# Reshaping a nanobody against a bacterial sigma factor sensor

Here is our target, the sensor of an ECF-type sigma factor from Bacteroidota: MKPYLILLGLLFLSFGSYAQNTSDAKIRAIKISLITDKMKLNADQATKFWPVYNQYESEMRVIWKAKGALKNERGMTAEEIIDERQKLDERTVSIKAKYKNEFLNIISAAQLNSLYLAESEFKNILINQLKK

And here is our starting binder, a nanobody: QVQLQESGGGLVQPGGSLRLSCAASGSISSFLQMGWYRQAPGKQRELVAAIAINGITTYADSVKGRFTISRDNAKNTVYLQMNSLKPEDTAVYYCTAIDDYTYEFYWGQGTQVTVSS

The site is mostly helical, running from target Ala25 to Glu57, with a loop at Leu41 and Asn42. Nanobody numbering is sequential, and both chains have an Asn54, so keep an eye on whose residue is whose.

Every structure and effect we discuss is a computational prediction, assessed at the interface rather than measured. Each mutant starts from the running best and is compared with it.

## 1. Tyr101Gly

We begin with Tyr101Gly in CDR3, and its predicted consequence for complex formation is a gain. The tyrosine's backbone hydrogen-bonds to target Asn54, while glycine only grazes that residue, and binder Leu32 leaves target Arg28. These losses don't explain the gain; perhaps glycine lets the loop relax. This becomes the running best.

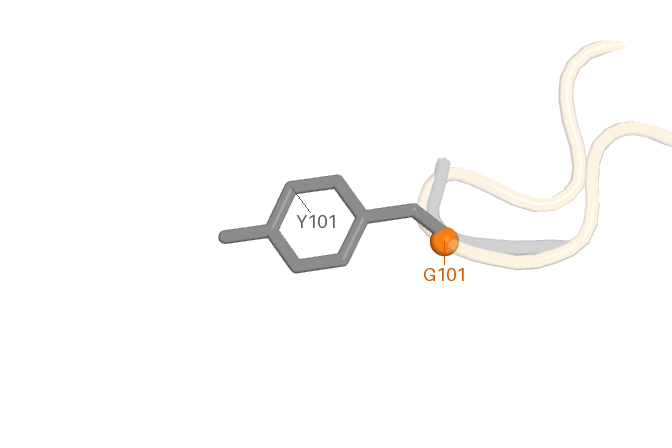
Tyr101Gly, with the old side chain gray and the new orange; target residues, blue in these close-ups, are too distant to appear here. The close-ups each come from a single predicted structure, whose polar contacts are dashed; only those that persist from model to model count as bonds in the text.

## 2. Asp100Asn + Tyr103Ile

According to the structural model, Asp100Asn + Tyr103Ile decreases binding. In CDR3, position 100 trades its salt bridge with target Arg28 for neutral hydrogen bonds. Isoleucine still reaches target Ile32, Trp50 and Asn54 and adds Arg28, but lacks the tyrosine's contact with Tyr53 and hydrogen bond to Glu57. Either replacement could be responsible, and we keep neither.

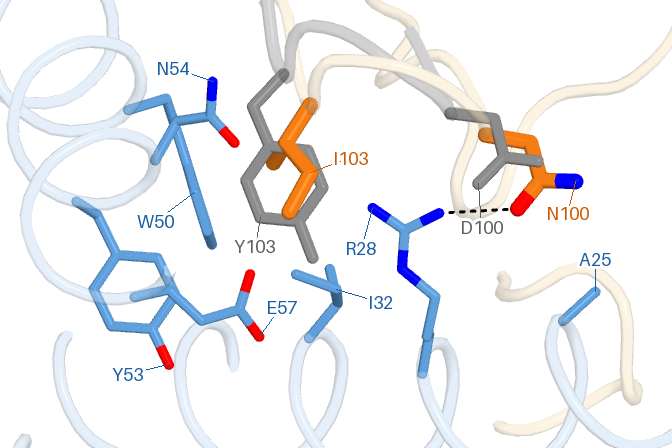
Asp100Asn + Tyr103Ile among target residues including Arg28, Trp50, Tyr53 and Glu57.

## 3. Leu32Trp

With Leu32Trp in CDR1, predicted binding falls sharply. Leucine rests on target Ala25, and tryptophan extends to Arg28 and Ile32 as well. But binder Asp100 loses its salt bridge to Arg28, suggesting that the bulky ring crowds this corner. Leucine stays.

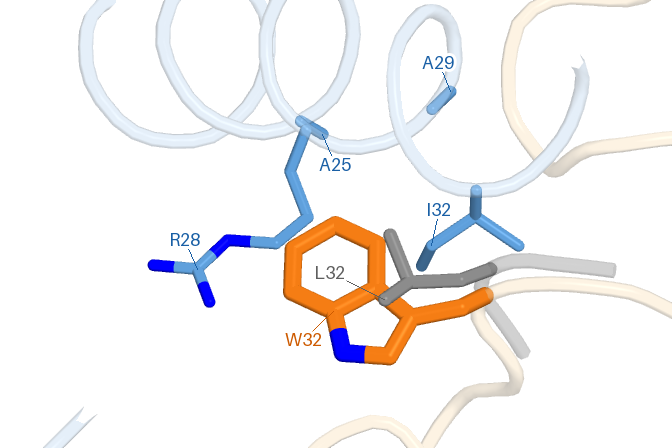
Leu32Trp beside target Ala25, Arg28, Ala29 and Ile32.

## 4. Ile56Asn + Thr102His

What Ile56Asn + Thr102His does to modelled binding is reduce it. In CDR2, isoleucine covers target Ile30 and Ser33; asparagine hydrogen-bonds to Ser33 but abandons the hydrophobic Ile30. In CDR3, histidine loses threonine's backbone hydrogen bond to target Asn54. The pose shifts, and binder Asn54 releases the backbone of target Lys26. We drop both replacements.

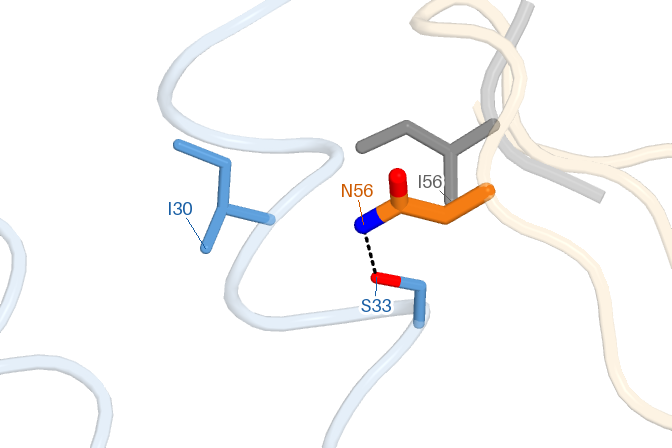
Ile56Asn next to target Ile30 and Ser33.

## 5. Gln33Pro + Tyr103Gln

Gln33Pro + Tyr103Gln presumably makes the binder far inferior to the running best. No reliable complex emerges, so we can only consider what is removed. CDR1's Gln33 lies against target Ile32 and hydrogen-bonds to Thr36, which proline's side chain cannot do. Glutamine at 103 lacks the ring that covers target Ile32 and Trp50. Both are set aside.

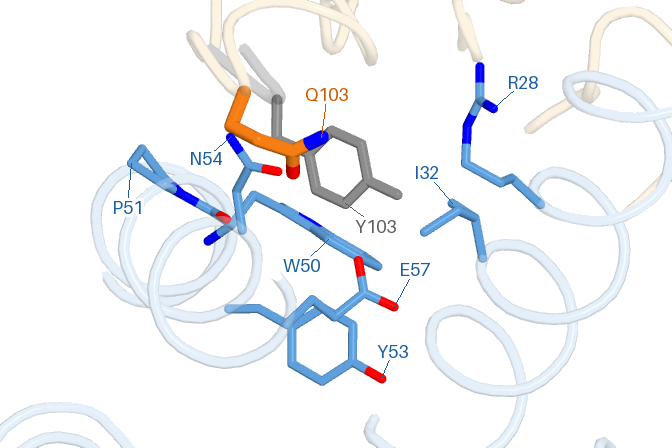
Tyr103Gln, overlaid on the earlier pose, near target Ile32, Trp50 and Glu57.

## 6. Phe105Arg

Next comes Phe105Arg in CDR3, and the computed consequence is a large loss. Phenylalanine sits on target Ala46, Thr47 and Trp50. The mutant docks differently, with arginine against target Asp24, their backbones hydrogen-bonded. The original, largely nonpolar patch probably accommodates a charge poorly, so phenylalanine remains.

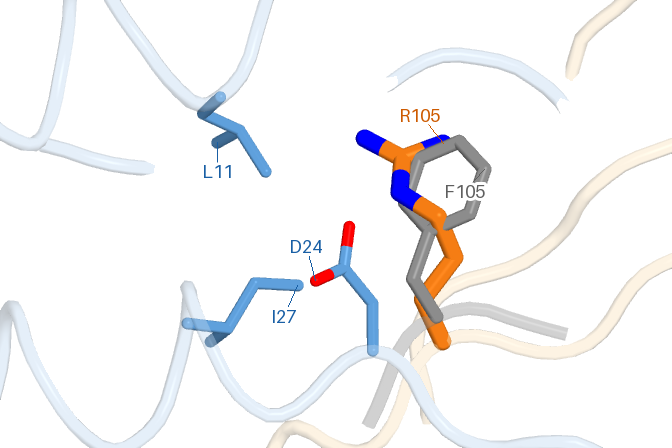
Phe105Arg, with the old binder overlaid on the new pose, near target Leu11, Asp24 and Ile27.

## 7. Leu32Ile + Thr102Ser

In the model, Leu32Ile + Thr102Ser increases binding. Where leucine meets target Ala25, isoleucine also covers Arg28 and Ala29, so its branching may fit this helix better. Serine preserves the backbone hydrogen bond to target Asn54. We can't divide the credit, and both join the running best.

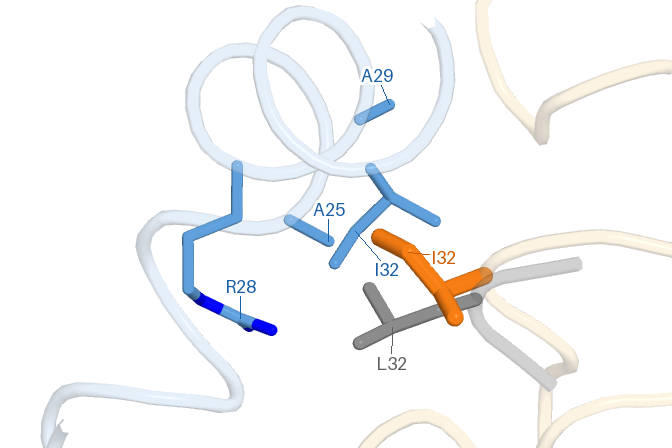
Leu32Ile against target Ala25, Arg28, Ala29 and Ile32.

## 8. Ile32Val + Asp100Phe

With Ile32Val + Asp100Phe in place, expected binding falls. The shorter valine gives up target Ala25 and Ala29, touching Arg28 and Ile32. Phenylalanine spreads over target Asp24, Ala25 and Arg28, with a backbone hydrogen bond to Arg28 but no salt bridge. Binder Asn54 also loses its bond to target Lys26. We keep neither replacement.

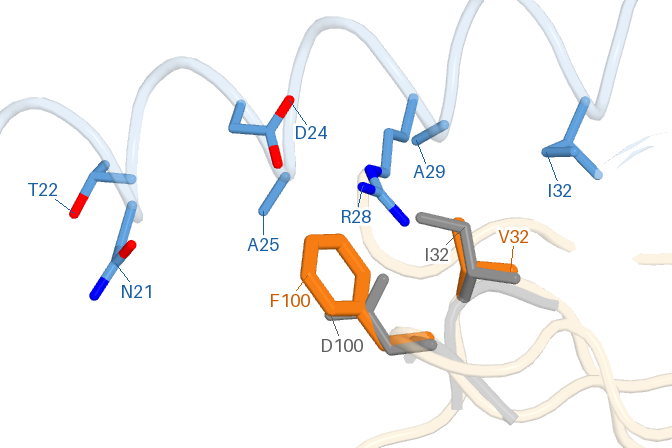
Ile32Val + Asp100Phe near target Asp24, Ala25, Arg28 and Ala29.

## 9. Ile53Ser + Ser102Ala

The effect of Ile53Ser + Ser102Ala is to weaken predicted binding. Position 53, in CDR2, only skims target Ala25 and Ala29 with either side chain. Binder positions 102 and 101, however, lose backbone hydrogen bonds to target Asn54, and the bond to target Lys26 goes too. Serine's hydroxyl may help shape CDR3. The running best stands.

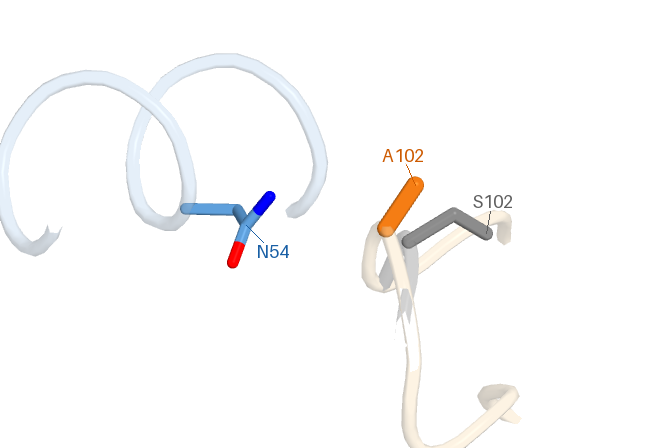
Ser102Ala beside target Asn54.

## 10. Asn54His + Ile98Glu

Asn54His + Ile98Glu is predicted to leave the binder much inferior, with no trustworthy docking. Histidine puts a larger ring where CDR2's asparagine fits against target Lys26 and Ala29. Glutamate puts a charge where CDR3's isoleucine presses on target Trp50. Either could disrupt the interface, and both are discarded.

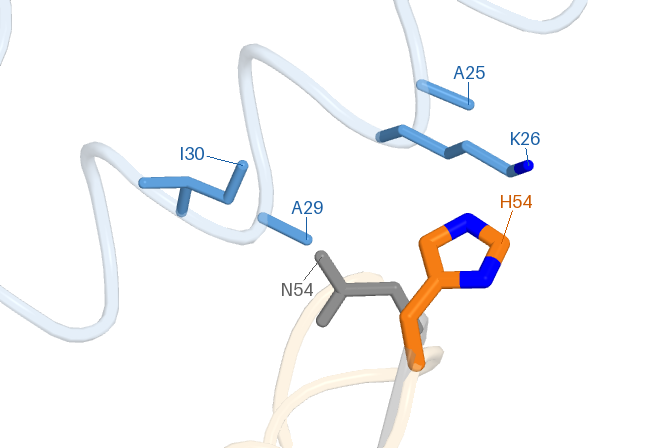
Binder Asn54His near target Ala25, Lys26, Ala29 and Ile30.

## 11. Ile53Ser + Ser102Glu

For Ile53Ser + Ser102Glu, the modelled consequence is a loss. Position 53 remains peripheral, while glutamate merely brushes target Pro51 and Asn54. Again, positions 101 and 102 lose their backbone bonds to that asparagine. Since mutant 9 shares Ile53Ser, we can't blame position 102 alone. Neither replacement stays.

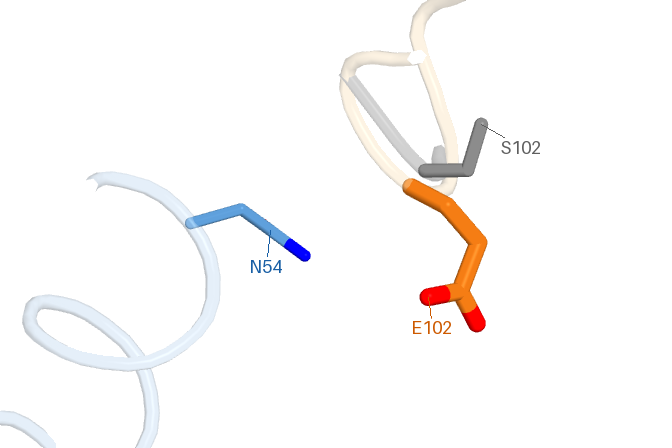
Ser102Glu beside target Asn54.

## 12. Ile98Leu + Phe105Met

The structural model says Ile98Leu + Phe105Met increases binding. Leucine maintains the contact with target Trp50, while methionine keeps Ala46 and Thr47 but leaves Trp50. In the binder's framework, Arg45 gains a backbone hydrogen bond with target Ala43, and Tyr37 loses its bond to Leu41. These hydrophobic replacements may let the framework settle differently. We carry both forward.

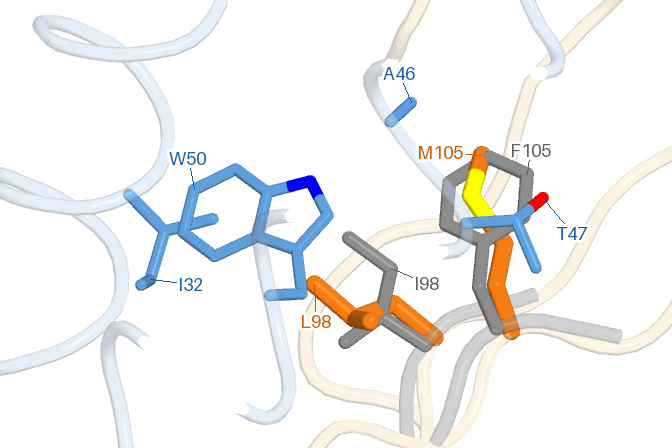
Ile98Leu + Phe105Met against target Ile32, Ala46, Thr47 and Trp50.

## 13. Ile53Phe + Thr58Asp

With Ile53Phe + Thr58Asp in CDR2, predicted binding drops steeply, and no dependable pose appears. Thr58 lies against target Asp37, so aspartate would probably bring like charges together. Phenylalanine also adds bulk near target Ala25 and Ala29. We can't separate the effects, and we drop both.

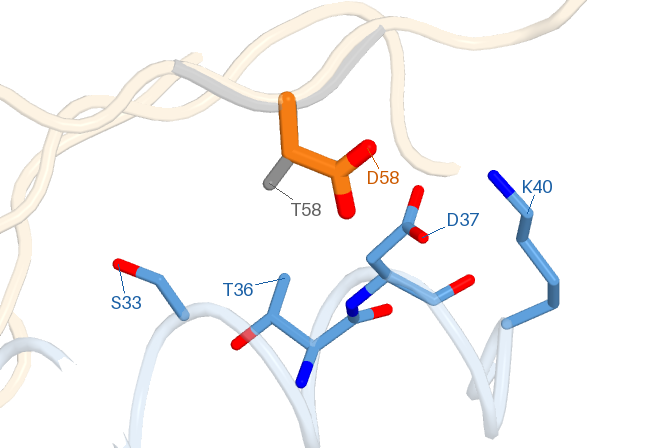
Thr58Asp, overlaid on the earlier pose, near target Ser33, Thr36, Asp37 and Lys40.

## 14. Ile32Val + Ala52Ile

What Ile32Val + Ala52Ile does to computed binding is lower it. Valine loses target Ala25 and Arg28, touching Ala29 and Ile32. Isoleucine at 52 presses on target Ala29 and Ser33, which alanine hardly reaches, but its CDR2 neighbours pay. Binder Asn54 loses its Lys26 hydrogen bond and Ala29 contact, and Ile56 leaves target Ile30. The extra bulk may prop the loop away. Neither is kept.

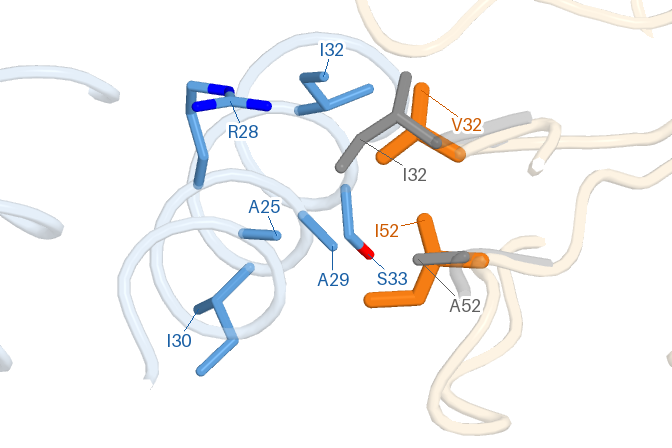
Ile32Val + Ala52Ile along target Ala25, Arg28, Ala29, Ile30 and Ser33.

## 15. Asn54Asp + Asp100Ser

Asn54Asp + Asp100Ser presumably leaves the binder about on par with the running best. Aspartate loses the hydrogen bond to target Lys26 and sits only loosely there. Serine exchanges the Arg28 salt bridge for a backbone hydrogen bond. The contacts don't explain this tolerance, but neither original interaction appears indispensable. The running best is unchanged.

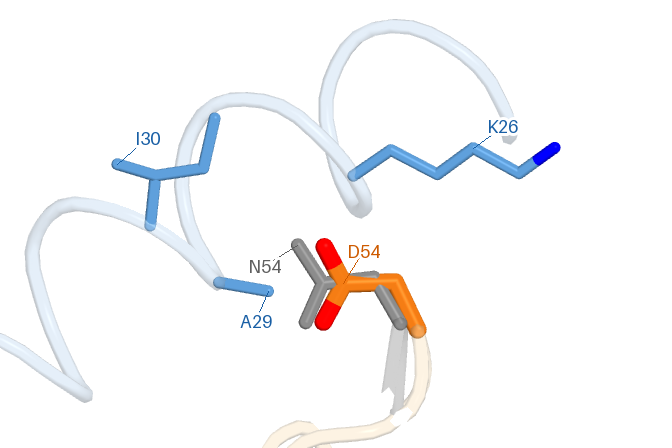
Binder Asn54Asp near target Lys26, Ala29 and Ile30.

## What this target wants

Our best design comes from mutant 12 and carries Leu32Ile + Ile98Leu + Tyr101Gly + Thr102Ser + Phe105Met. Its interface is confidently modelled, and it is predicted to bind far better than the starting nanobody.

Here is its sequence: QVQLQESGGGLVQPGGSLRLSCAASGSISSFIQMGWYRQAPGKQRELVAAIAINGITTYADSVKGRFTISRDNAKNTVYLQMNSLKPEDTAVYYCTALDDGSYEMYWGQGTQVTVSS

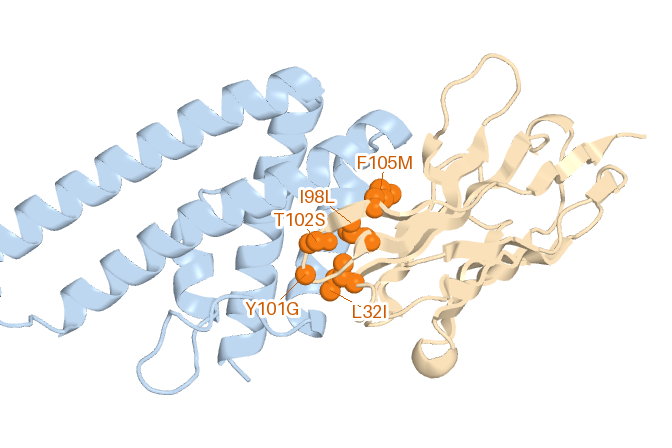
The final complex, with the target pale blue, the binder pale orange and the replaced side chains as orange spheres.

The predictions favor hydrophobic cover around target Trp50, Ala46 and Thr47, supplied by binder Leu98, Tyr103 and Met105. Along the target's Ala25 to Asp37 stretch, they favor moderate bulk: isoleucine at binder positions 32 and 56, a small residue at 52 and neutral threonine at 58. Near target Asn54, they favor glycine at 101 and a small hydroxyl side chain at 102.

Polar contacts complete the modelled interface, with binder Gln33 bonding to target Thr36, and framework Gln44, Arg45 and Trp107 to target Asn42, Ala43 and Thr47. Binder Asn54 and Asp100 engage target Lys26 and Arg28, though they seem replaceable.

The clearest things to avoid, according to these predictions, are tryptophan at binder position 32 and arginine at 105. Paired replacements also warn, less directly, against acids at 58 or 98, proline at 33 and removing the ring at 103.